The target is 4a-hydroxytetrahydrobiopterin dehydratase from a Flavobacteriaceae bacterium. Its binding site spans helices, strand edges, loops and the C-terminal tail, mixing nonpolar side chains with charged ones. The binder is a nanobody, numbered sequentially along its chain. Nothing here has been made or assayed: all structures and binding effects are computed.

Target sequence: MTLYTSNTYAIALEEAAEHWHWLNGALNAEFLFLDFKEAFAFMQQVANLAENHQHHPDWQNIYNKVQIRLHTHDQKAVTDLDIELAKSISALYEKLISAKI

Starting nanobody: QVQLQESGGGLVQAGGSLRLSCAASGNLYGVLLTGWYRQAPGKEREFVAGIDIFGFIDYADSVKGRFTISRDNAKNTVYLQMNSLKPEDTAVYYCAVKKVASRRTLELYMYWGQGTQVTVSS

Computed backbone of the complex, before any changes:
């Protein structure tokens, strides 16, 4: 299990690094949606990803915003589990908002 | 930037039908809502119908059951089928999108087409 730092997390995230930043020993992202219904539908899909990864976020929703914090509690660190879930969440988000109407 | 072009407006008798089209081009990244608004003379612009990124559809109460919004992502086009038209539906109809301007911006912006006139005679 690889542990990551504020200097190493972004390279591991690859293109997902556009969404995630390091804060207080965790990966943090904020995603903006149209309204509460859209934000909650996104959270339902993230919940499916979390179950598939067997790794779960520390997160909150305020109206049209979803804020997600990832860290591995028993390691008190960012690990491969956090990196892989973050990449999956970013891929989901980009699929939803990619060039279409 | 995103560009929106409406078509299909015109003059129709009450009870008739029209189909509006809106072709989108340019920067289509981050569209969260695609829809139709309208503005009658002397009135505020009002929401008519919209589709979100999950395909949820919403209608204004005044058009529910008479208007149908749909989209064709392969053509980047959204449609408004307007049936059982009433004189009260007379307005300029605007295609609109609400979107995030870039991957780095957490702000929403509305972008508007030029509008197409719909006139319903009694």
């Amino acid at each position: 299990m690889t542990l990551y730092t504020s200097n190493t997390y972004a390279i591991a995230l690859e293109e997902a690094a556009e969404h995630w930043h390091w804060l207080n020993g965790a990966l943090n992202a904020e995603f903006l949606f149209l309204d509460f219904k859209e934000a909650f539908a996104f959270m339902q899909q993230v919940a499916n990803l979390a179950e598939n990864h067997q790794h779960h976020p520390d997160w909150q929703n305020i109206y049209n915003k979803v804020q997600i914090r990832l860290h591995t509690h028993d390691q008190k660190a960012v690990t491969d589990l956090d990196i892989e879930l973050a990449k999956s969440i970013s891929a989901l988000y980009e699929k939803l908002i990619s060039a279409k109407i | 930037q995103v560009q929106l072009q409406e078509s299909g407006g015109g003059l129709v008798q009450a009870g008739g039908s029209l189909r509006l089209s809106c072709a989108a081009s340019g920067n289509l990244y981050g569209v969260l809502l695609t829809g139709w608004y309208r503005q009658a003379p002397g009135k505020e612009r009002e929401f008519v119908a919209g589709i979100d990124i999950f395909g949820f559809i919403d209608y204004a109460d005044s058009v529910k059951g008479r208007f149908t919004i749909s989209r064709d992502n392969a053509k980047n086009t959204v449609y408004l089928q307007m049936n059982s038209l009433k004189p009260e539906d007379t307005a300029v109809y605007y295609c609109a999108v609400k979107k995030v301007a870039s991957r780095r911006t957490l702000e929403l912006y509305m972008y508007w087409g030029q509008g197409t006139q719909v006139t319903v005679s009694s």

Each mutant is built from the best design so far, the incumbent, and compared with it. Edits always refer to the binder.

## Mutant 1

L28F enlarges a CDR1 leucine resting on target A99, while D52Y replaces a CDR2 aspartate close to the like charge of target E38. Against the target, the pair makes for a worse predicted binder. F28 reaches target K100 and I101, and Y52 meets target L34 and E38, but binder L32 and L108 lose packing. The added bulk may displace them.

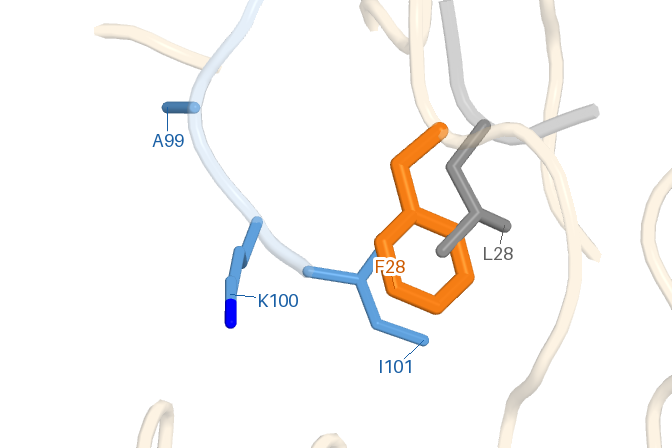
L28F beside target A99, K100 and I101, with the old side chain gray, the new one orange and target residues blue. Here and below, any dashes link polar atoms that lie close in one sampled model; some don't hold up in repeat predictions, and the text doesn't count them.

## Mutant 2

L28E puts an acid in place of the leucine on target A99. Once it is adopted, the binder is predicted to bind far more loosely. No reliable pose emerges. A carboxylate is probably costly to shield from water beside this largely nonpolar tail.

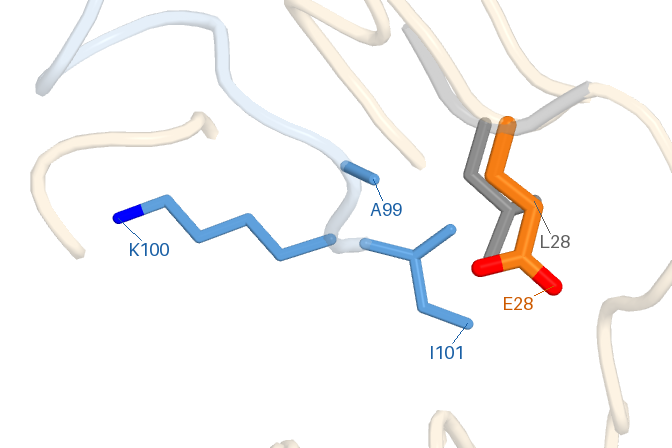
L28E on the incumbent's pose, with target A99, K100 and I101.

## Mutant 3

D52N neutralizes the aspartate near target E38, and F54Y adds a hydroxyl to the ring lying against target E38, A41, F42 and L96. They yield a binder expected to grip less firmly than the incumbent. N52 hydrogen-bonds to target E38 and Y54 to target Q45, but the ring leaves F42 and binder I53 loses its backbone bond to E38. The new bonds seemingly fail to repay those losses.

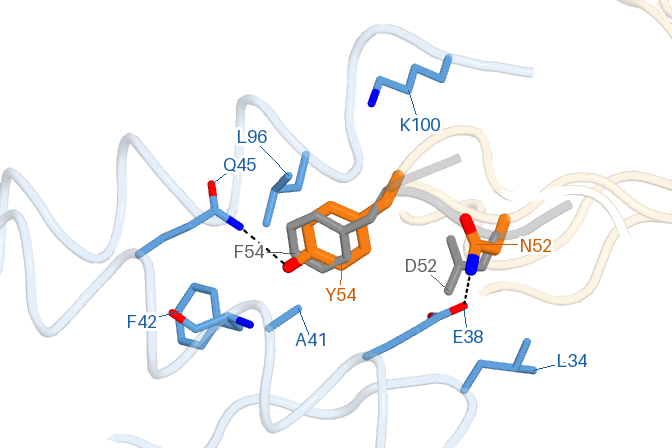
F54Y and D52N near target E38, A41, F42, Q45 and L96.

## Mutant 4

L28D, V31I, F56R and L108V alter residues touching, respectively, target A99, I101, the K37 and A41 pair, and L32. The model estimates that they greatly diminish binding. The complex cannot be placed with confidence. An acid at 28 echoes L28E, though any of the edits could contribute.

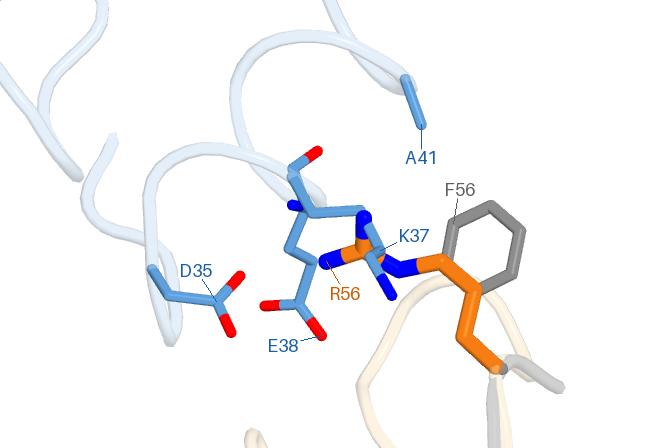
F56R on the incumbent's pose, with target D35, K37, E38 and A41.

## Mutant 5

D52G removes the acid near target E38, and I53V shortens a residue touching target F33, E38 and L96. In CDR3, K98T replaces a lysine grazing target L34, and L106P a leucine on target E30 and L32. The set makes for a better predicted binder and becomes the incumbent.

V53 keeps the backbone bond to target E38, P106 retains the leucine's partners, and T98 has no lasting contact. Binder F54 gains target F33 and its own backbone bond to E38. Less repulsion and closer seating of CDR2 are plausible causes, but no edit is isolated.

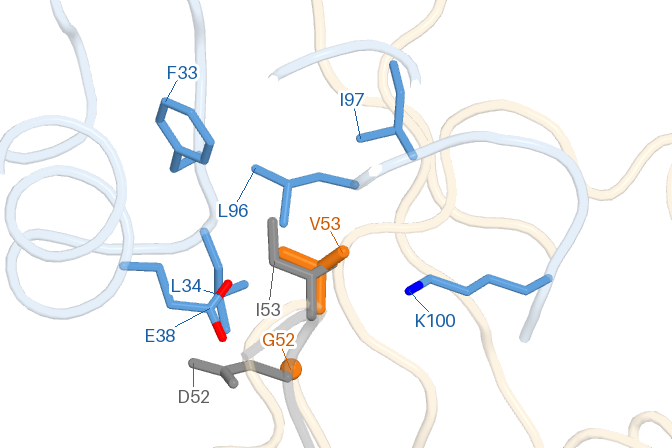
I53V and D52G near target F33, L34, E38 and L96.

## Mutant 6

S102I and T105P change CDR3 residues that have no persistent hold on the target. With them, the binder is predicted to bind more tightly, and both are carried forward. I102 packs against target E18, Y93 and I97, while P105 only brushes target E30. The isoleucine may bury more nonpolar surface and the proline may stiffen the loop; their shares are unknown.

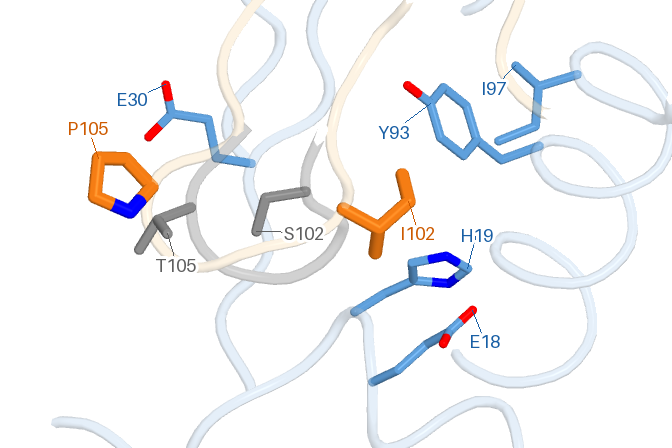
S102I and T105P with target E18, H19, E30, Y93 and I97.

## Mutant 7

F56I swaps the ring lying on target K37 and E38 for a branched chain. The resulting binder is expected to grip about as firmly as the incumbent, which stays. I56 retains K37 but not E38, suggesting that aromaticity is dispensable here.

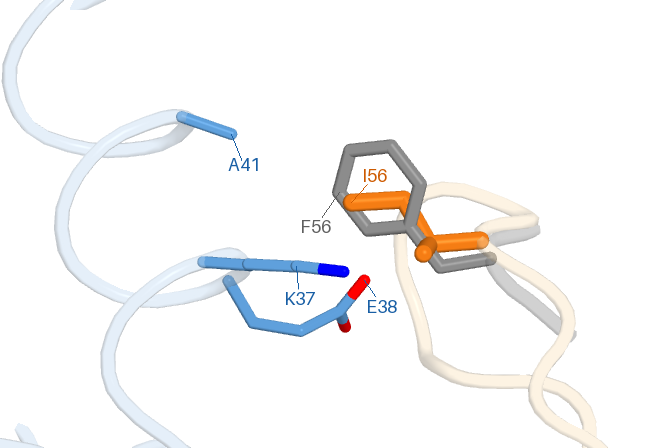
F56I beside target K37, E38 and A41.

## Mutant 8

I57T changes a CDR2 residue with no regular target partner. The model estimates essentially no change in binding, and the edit is dropped. T57 also stays clear of the target. Binder D58 loses both a salt bridge to target K37 and an unfavorable approach to target D35, effects that may cancel.

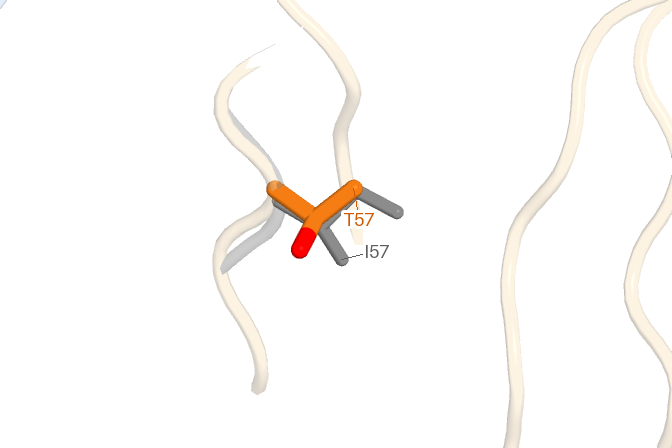
I57T, with no target residue near enough to draw.

## Mutant 9

L33G strips away a CDR1 side chain that leans on target L34. It makes for a better predicted binder and joins the incumbent. G33 scarcely reaches L34, but binder T98 now packs there, binder V97 meets target I101, and binder F56 gains a backbone bond to target E38. Removing the leucine apparently lets neighboring residues settle closer.

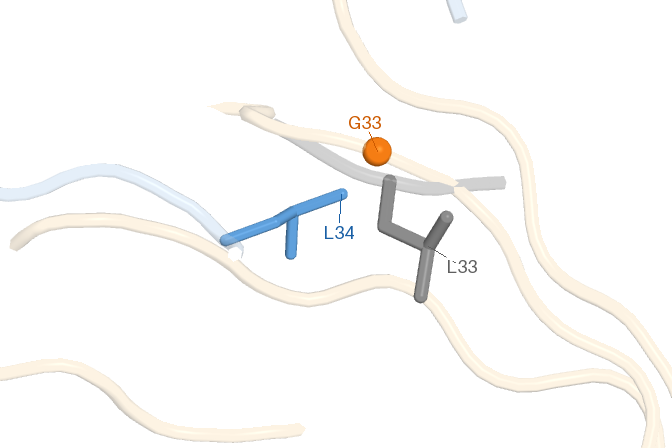
L33G next to target L34.

## Mutant 10

Y29T replaces a tyrosine that hydrogen-bonds to target E94 and covers target I97, and G33L restores the leucine near target L34. V53E and F54I change residues whose backbones bond to target E38, the latter also lying against target F33, A41, F42 and L96. With these edits, predicted binding is much looser. No credible pose remains. Lost rings, renewed crowding and an acid near E38 are all possible causes.

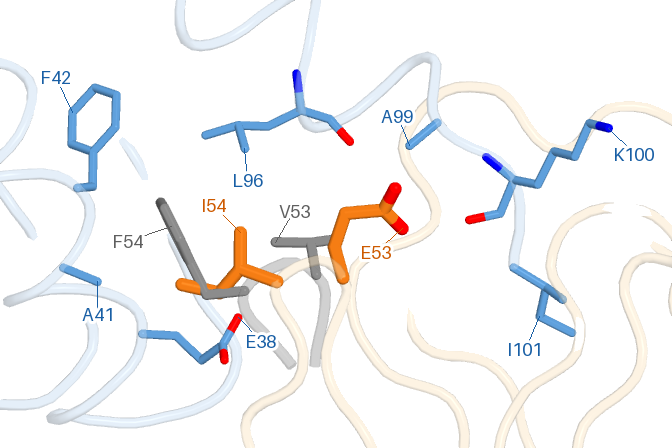
F54I and V53E on the incumbent's pose, with target E38, A41, F42 and L96.

## Mutant 11

G30L alters a glycine bonded backbone to backbone with target I97, and L32M a leucine on target F33. G55A and P106G change residues grazing target E38 and resting on target E30 and L32, respectively. They yield a far weaker predicted grip than the incumbent's.

L30 keeps the bond and adds packing on target Y93 and I97, while M32 extends to target L34 and I97. However, G106 hardly meets its partners, and CDR3 loses target E18, H19 and H21. A bulkier CDR1 or more flexible CDR3 may explain that retreat.

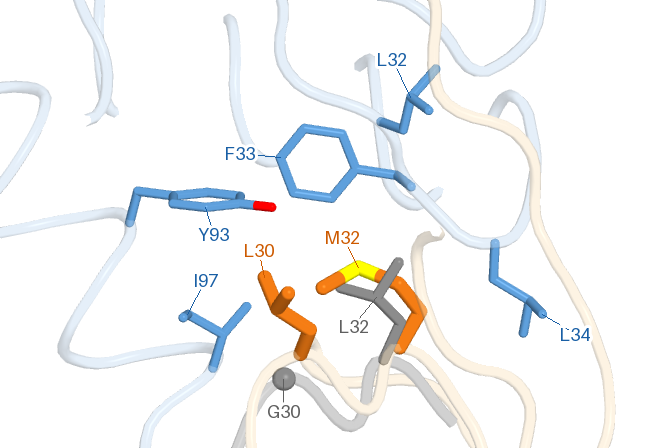
L32M and G30L among target L32, F33, L34, Y93 and I97.

## Mutant 12

L28M changes a leucine now only skimming the target's tail. L32Y and T34V alter residues on target F33 and I101, respectively, and I102R replaces the isoleucine on target E18, H19 and I97. The model estimates a steep decline in binding.

Y32 packs widely and hydrogen-bonds to target Y93 and the backbone of target L32, and M28 and V34 touch target I101. Yet R102 makes only glancing contact, and binder V78 and V97 lose I101. These nonpolar losses may outweigh the tyrosine's gains.

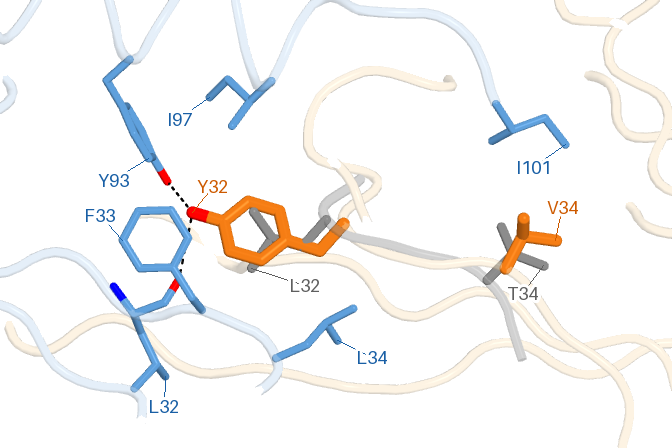
L32Y and T34V with target L32, F33, Y93 and I101.

## Mutant 13

L108W enlarges a CDR3 leucine resting on target L32. It makes for a practically unchanged predicted binder and is not kept. W108 merely skirts target L32, F33 and N64, so its larger surface probably goes unused.

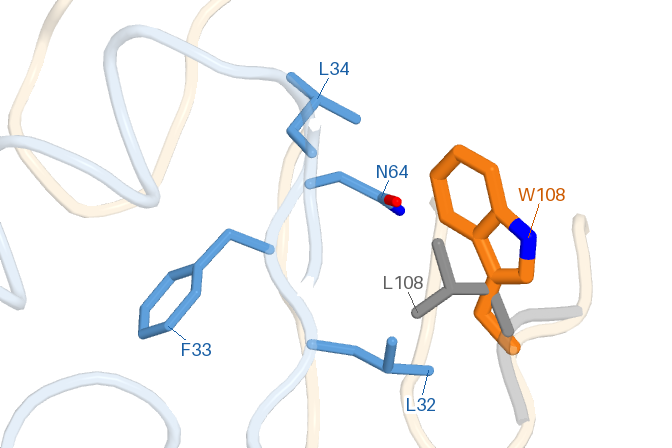
L108W near target L32, F33, L34 and N64.

## Mutant 14

G52F and P105R add large side chains where the incumbent lightly touches target L34 and E38, and target E30, respectively. Once they are adopted, the binder is expected to bind far more loosely. No dependable pose is found, so contacts cannot distinguish a poorly fitting ring from the loss of proline's rigidity.

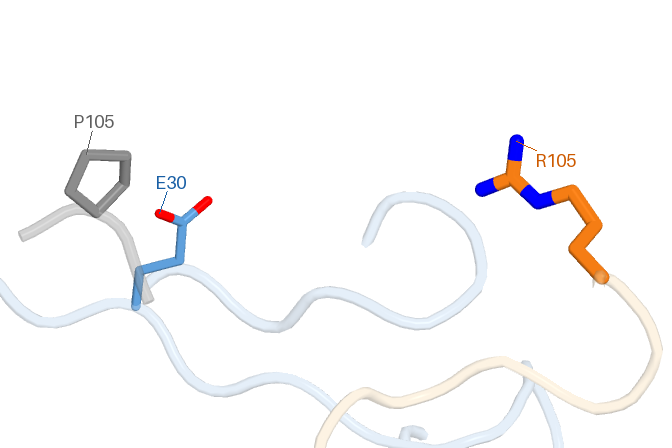
P105R on the incumbent's pose, beside target E30.

## Mutant 15

G52N changes the glycine near target L34 and E38, and F56S removes the ring on target K37, E38 and A41. I102S and P106L reverse earlier edits, at residues covering target E18, H19 and I97, and target E30 and L32. The result is a much weaker predicted grip.

Neither serine holds the target, N52 and L106 touch it only lightly, and binder F54 loses its backbone bond. Binder R103 gains a salt bridge to target E18, apparently too little to replace the lost packing.

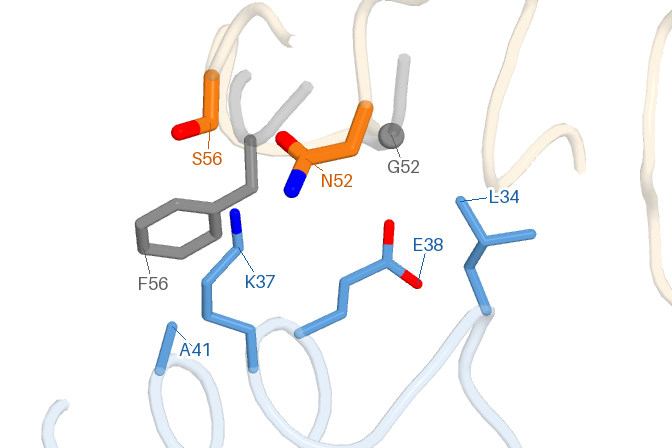
F56S and G52N near target L34, K37, E38 and A41.

## Mutant 16

G52K places a positive charge where glycine grazes target L34 and E38. The model estimates about the same binding, so the incumbent stands. K52 packs on both and forms a salt bridge with target D35, while binder F56 loses its backbone bond to E38. The gain and loss may offset each other.

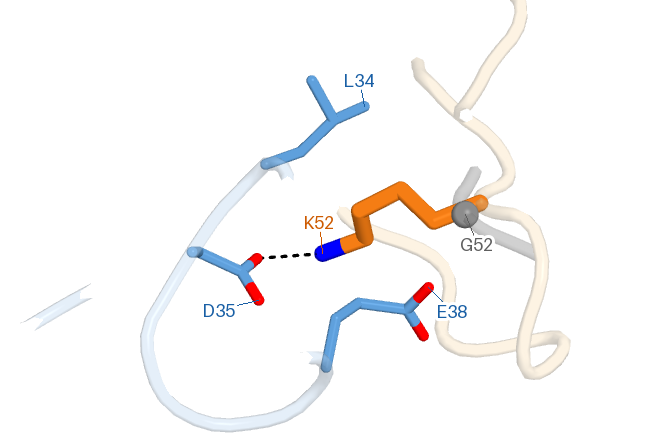
G52K with target L34, D35 and E38.

## The resulting binder

The best design is mutant 9, carrying L33G, D52G, I53V, K98T, S102I, T105P and L106P. It is predicted to bind far better than the start, with a confidently modelled interface.

Final sequence: QVQLQESGGGLVQAGGSLRLSCAASGNLYGVLGTGWYRQAPGKEREFVAGIGVFGFIDYADSVKGRFTISRDNAKNTVYLQMNSLKPEDTAVYYCAVTKVAIRRPPELYMYWGQGTQVTVSS

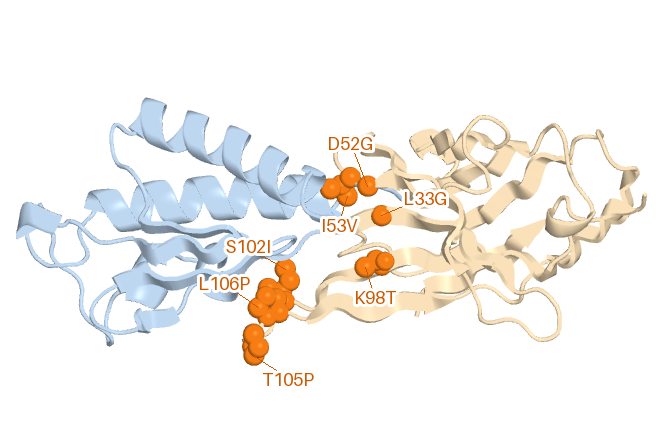
The whole final complex, with the target pale blue, the binder pale orange and side chains that differ from the start as orange spheres.

The predictions favor nonpolar packing secured by backbone hydrogen bonds. In CDR2, binder F54 lies against target F33, A41, F42 and L96, while the backbones of 53, 54 and 56 bond to target E38. Position 56 accepts phenylalanine or isoleucine, and 52 glycine or lysine. In CDR1, Y29 and G30 hold target E94 and I97, and glycine is preferred to leucine at 33. Binder A24, V31, T34, R71, V78 and V97 surround target I101. In CDR3, the favored combination puts isoleucine at 102, against target E18, H19 and I97, and prolines at 105 and 106, near target E30 and L32.

The clearest thing to avoid is an acid at binder 28. Polar replacements at 56 or 102, aromatic rings at 52 and changes to F54 are also suspect, though they appear only alongside other edits. New hydrogen bonds and salt bridges bring no predicted gain in the mutants where existing packing or backbone bonds give way.